Side-chain swaps in a minibinder against UPF0235 protein PHYC_00825

The target is UPF0235 protein PHYC_00825 from Phycisphaerae.

Target sequence: MRVKIEEEAKSRGSPPACRLSVKVVPGSRKSQIVGVLGDRLKIKVAAPPEDGRANRAMCELLAGALGISSRGVSVIAGLTHPEKTVRVEGLTGPQVRTRLGV

Starting minibinder sequence: SKEREKIIKAVKKVTLKQLKIYRERKKRGLSIGYGFAPILEIVKKKFKKEDQDLVNETFFEVVEKEFGNQ

All structures and changes in binding described here are computational predictions, not laboratory measurements.

The first design combines A37I, L40E, E64Q and F67L, and is a far poorer predicted binder than the start. Originally, binder A37 rests on target A65, while binder E64 forms a hydrogen bond to target Q95 and a salt bridge with target R99. The variant cannot be placed reliably on the target. Glutamine lacks the charge for that bridge, which may contribute, but no swap is isolated. The start remains the working design.

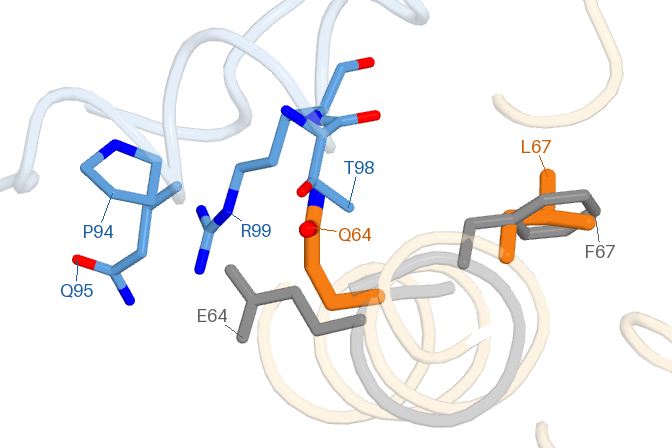
E64Q and F67L, laid onto the earlier pose near target P94, Q95, T98 and R99, with old side chains gray, new ones orange and target residues blue. These views use one predicted model apiece and draw its polar contacts as dashes; the text counts only contacts that most of the models share.

Together, Y34K, E64D and G68A are predicted to be deleterious. Y34, in a binder loop, lies across target I33, V34, G35, V36 and V102, whereas lysine only grazes V34 and L100. Binder D64 keeps the glutamate's polar contacts, and A68 hardly reaches the target. Neighboring contacts rearrange, but a charge on a largely nonpolar patch seems the likeliest cost.

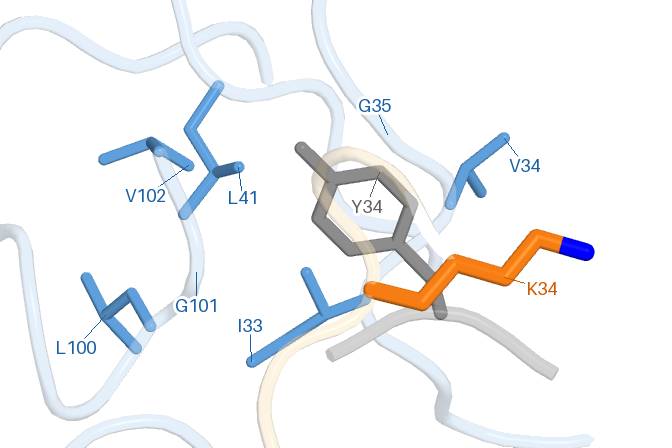
Y34K beside target I33, V34, G35, L100 and V102.

A design with Y34M, F36W, A37N and L40F is a much poorer predicted binder. These swaps alter the tyrosine together with binder F36, which sits against target G101, and A37, which meets target A65. No dependable pose emerges, so the effects of added bulk and added polarity cannot be separated.

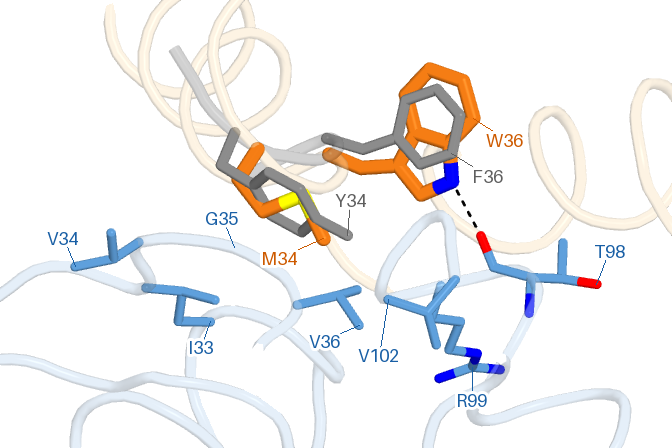
Y34M and F36W with target I33 to V36, T98, R99 and V102.

On its own, Y34N is predicted to be deleterious. The tyrosine's broad contact with the target around I33 to V36 gives way to an uncertain binding mode. This single swap suggests that a short, polar amide cannot stand in for the ring's nonpolar surface.

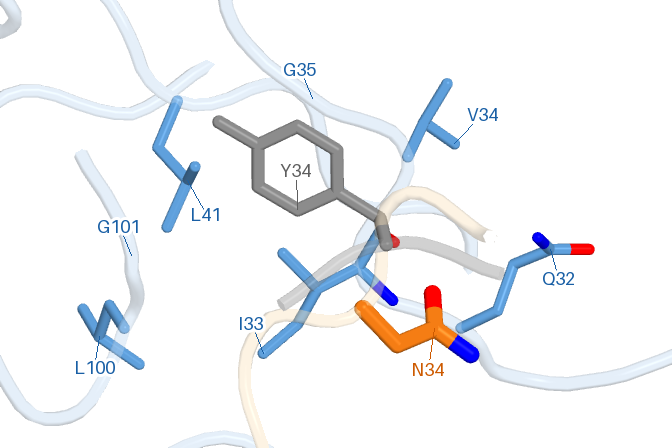
Y34N near target I33, V34, G35, L41 and L100.

The swaps F60Y, V63I, E64R and F67L, all in the binder's third helix, yield a far poorer predicted binder. In the working design, F60 nestles against target L66, G67 and R99, while V63 and F67 only brush target T98. The variant has no trustworthy pose. Arginine at binder position 64 could repel target R99, and the added hydroxyl at 60 may fit badly.

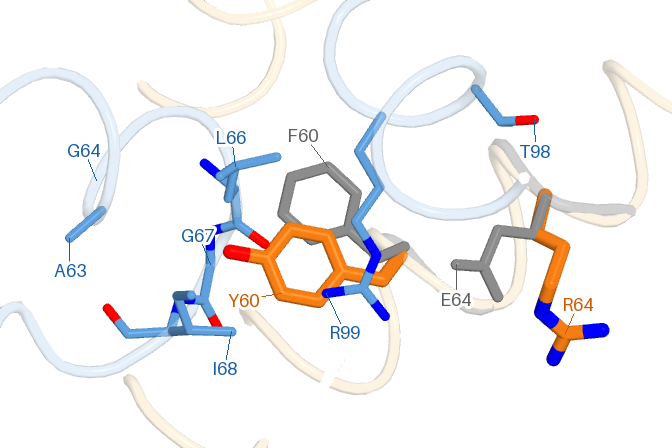
F60Y and E64R, laid onto the earlier pose near target L66, G67, T98 and R99.

Combining V14E, S31P and Y34L is predicted to be neutral, so the working design stands. Binder positions 14 and 31 make no lasting target contact. Leucine covers less than tyrosine, touching only target G35, and the links from binder F36 to target G101 and from binder E64 to target Q95 lapse. A new backbone hydrogen bond between binder G35 and target L100 may compensate.

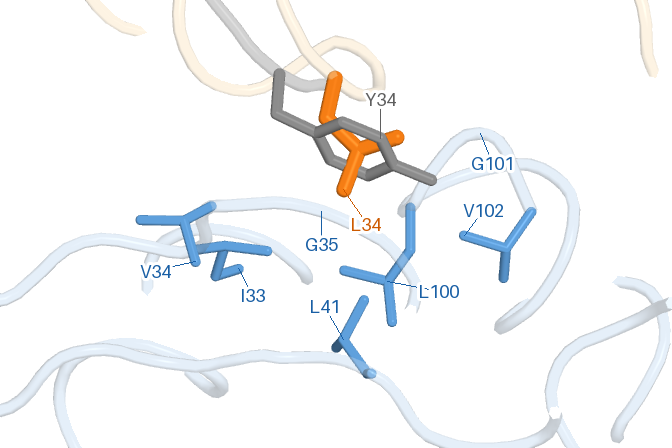
Y34L beside target I33, V34, G35 and L100.

With F36Y, F60H and F67Y, the design is a poorer predicted binder. Binder Y36 and V63 gain packing against target T98. Binder H60 still meets target L66 and R99 and hydrogen bonds to the backbone of A65, but loses target G67. The new contacts bring no net benefit, perhaps because histidine fills this site less well than the larger, nonpolar phenylalanine.

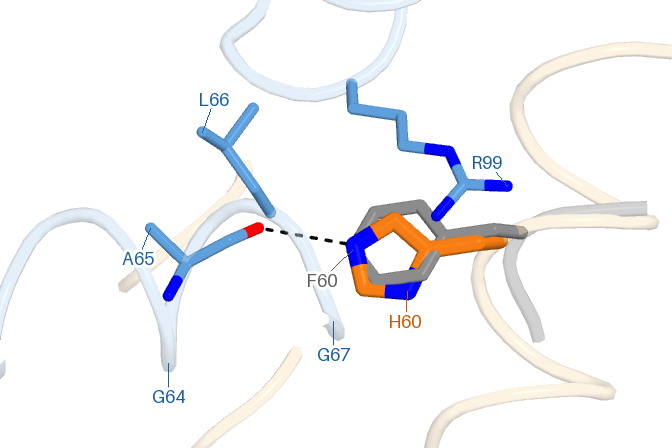
F60H with target G64, A65, L66, G67 and R99.

The single swap N56I is predicted to be beneficial. Asparagine at this third-helix position has no stable contact with the target, whereas isoleucine settles against target G67, which binder F60 also touches. Glycine leaves its backbone exposed, and a branched hydrocarbon plausibly covers it well. This becomes the working design.

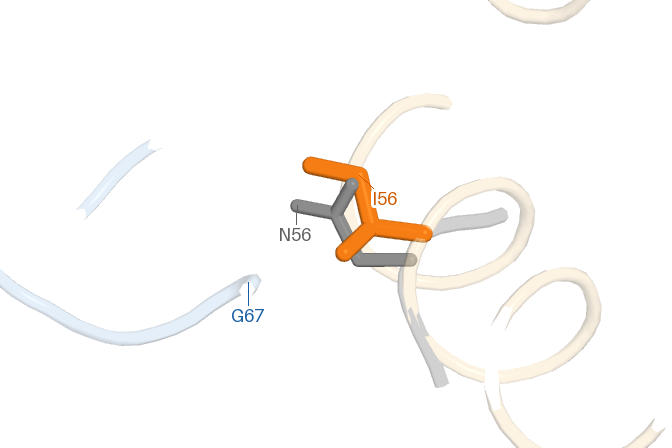
N56I beside target G67.

Adding K2L, Y34L and E64D gives a better predicted binder, and all three are carried forward. Binder position 2 stays out of contact. L34 keeps target G35 and V102 but gives up I33 and V34. Binder E64 by this point holds only the salt bridge to target R99, and the shorter aspartate both keeps it and restores the hydrogen bond to Q95. Binder G35 also bonds to the backbone of target L100 and binder F36 leans on target R99, while binder A37 leaves target A65. Since Y34L earlier belonged to a neutral set and E64D to a deleterious one, their value may depend on the surrounding sequence.

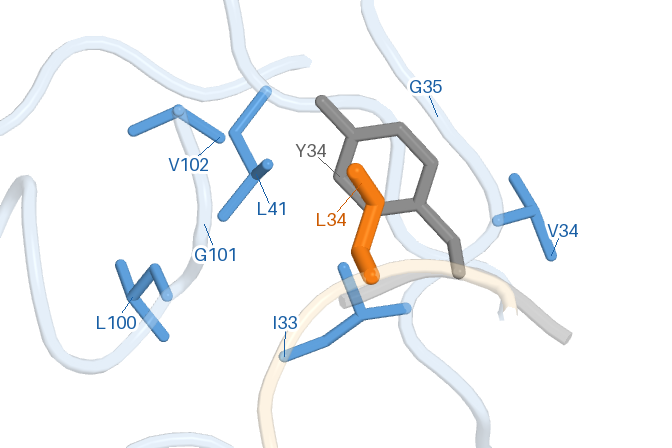
Y34L among target I33, V34, G35, L100 and V102.

The set V14E, G33P and D53K is predicted to be beneficial and joins the working design. None of these binder positions holds a target contact before or after, so contacts do not explain the gain. Proline might stiffen the loop just ahead of L34, but that is conjecture.

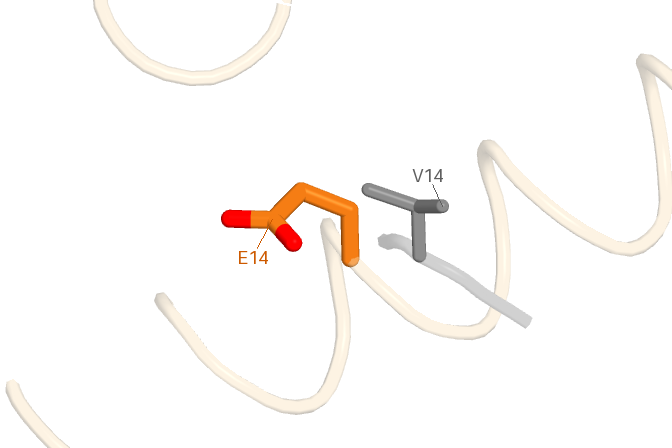
V14E, with no target residue close enough to draw.

T58S alone is predicted to be neutral and is not kept. Neither threonine nor serine at this third-helix position engages the target. Binder L34 regains a touch on target V102 that had lapsed in the working design, without evident benefit.

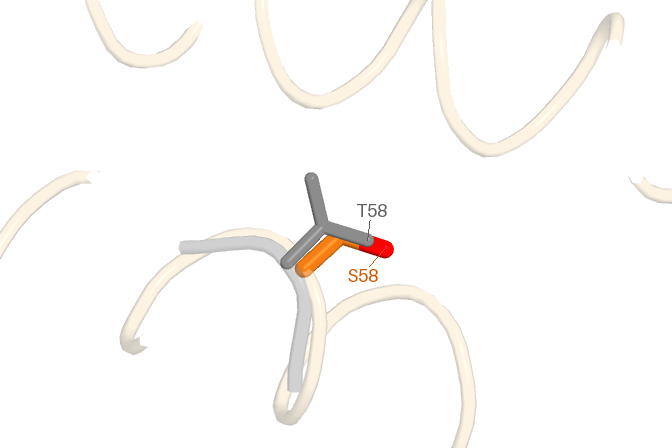
T58S, with no target residue within drawing range.

A design carrying L34V, F36Y, F60Y and D64Q is a far poorer predicted binder. In the working design, L34 lies on target I33 and G35, and F36, F60 and D64 all converge on target R99. The variant finds no reliable placement. Adding hydroxyls to both rings while removing the acid plausibly disrupts the setting of that arginine.

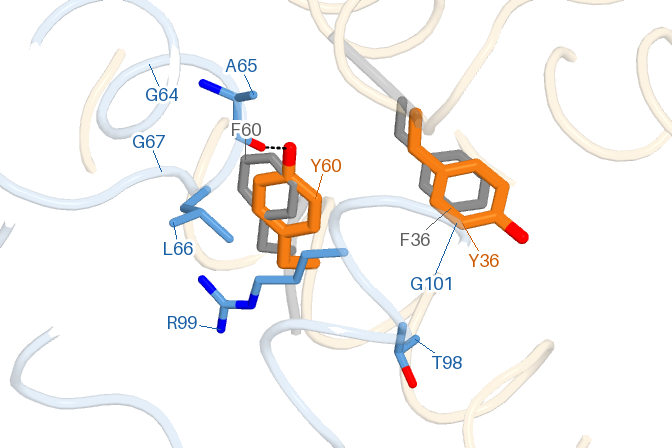
F60Y and F36Y near target L66, G67, T98, R99 and G101.

L34R, G35F, F36Y and F60Y are together predicted to be strongly deleterious. The pose is again unresolved, this time with binder D64 intact, so the acid alone is not enough. Arginine brings charge to a nonpolar contact, and phenylalanine may crowd the backbone bond from binder G35 to target L100. Every design with F60Y has fared much worse, though always with other swaps present.

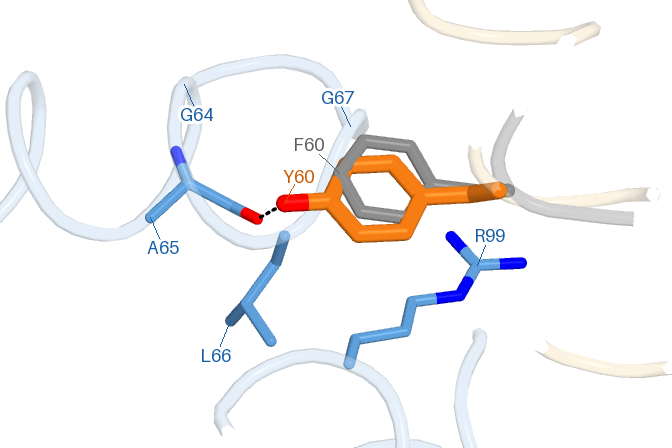
F60Y with target G64, A65, L66, G67 and R99.

Introducing K6R, L30E, I32L and T58S produces a better predicted binder, which becomes the working design. Neither the old nor the new side chains touch the target consistently, leaving the gain unexplained by contacts. T58S was neutral alone, which points tentatively to the other swaps or to the combination.

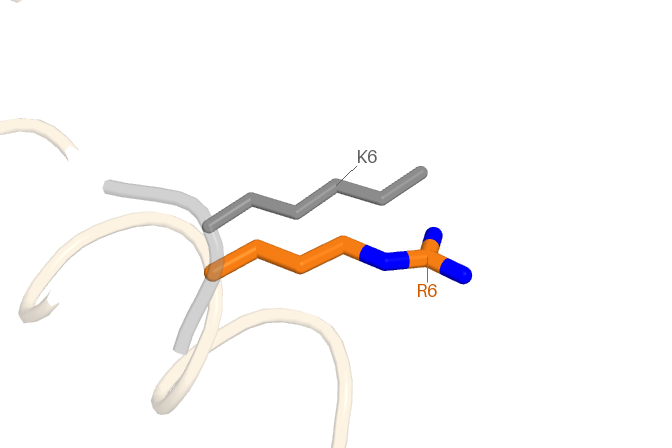
K6R, with no target residue near enough to show.

Q18L is predicted to be neutral and is not adopted. This position in the binder's first helix makes no persistent target contact as either residue, so the added nonpolar surface presumably has nothing on the target to cover.

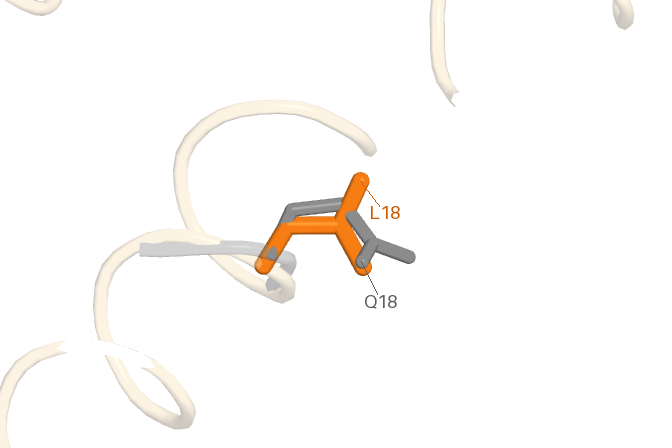
Q18L, with no target residue close enough to appear.

The design with L34S, G35H, I56S and Q70H is a poorer predicted binder. Binder S34 trades packing on target G35 for contact with G101 and a hydrogen bond to the backbone of L100. Binder H35 rests on target I33 and L100 but lacks the glycine's backbone bond. Binder S56 only skims target G67, and position 70 remains out of contact. The new interactions apparently do not repay those lost, consistent with the earlier gain from I56.

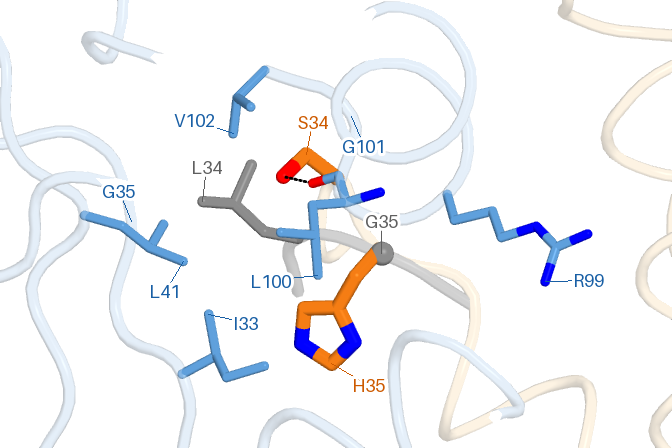
L34S and G35H among target I33, G35, L100 and G101.

The best design overall is therefore the one completed by K6R, L30E, I32L and T58S, which also carries K2L, V14E, G33P, Y34L, D53K, N56I and E64D. It is a far better predicted binder than the start, and its interface is modelled with confidence.

Final sequence: SLERERIIKAVKKETLKQLKIYRERKKRGESLPLGFAPILEIVKKKFKKEDQKLVIESFFEVVDKEFGNQ

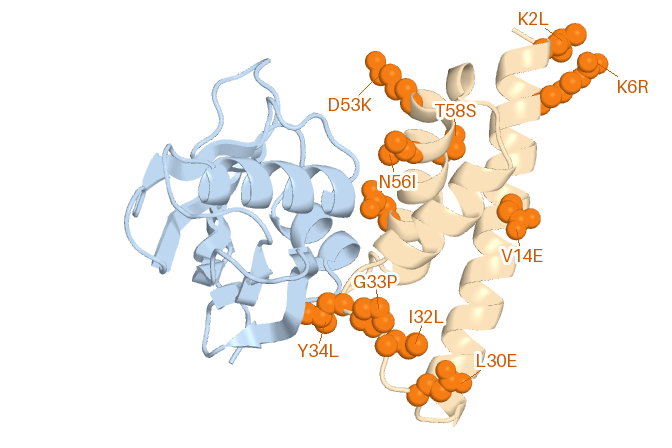
The final complex, with the target pale blue, the binder pale orange and side chains that differ from the start as orange spheres.

The predictions favor a binder that holds this target with its third helix and the loop at positions 34 to 36. On the helix, they favor isoleucine at 56 over target G67, phenylalanine at 60 against target L66, G67 and R99, and an acid at 64, aspartate in the best design, paired with target R99 and Q95. In the loop, they favor leucine or tyrosine at 34 over target G35, glycine at 35 for the backbone bond to target L100, and phenylalanine at 36 against target R99. Swaps away from the interface can also help, for reasons the contacts do not reveal.

The predictions disfavor small polar or positively charged residues at binder position 34, bulk at 35, tyrosine or histidine at 60, larger rings at 36, and loss of the negative charge at 64. Among these preferences, only the benefit of N56I and the cost of Y34N rest on single swaps, and the rest are inferred from swaps made together.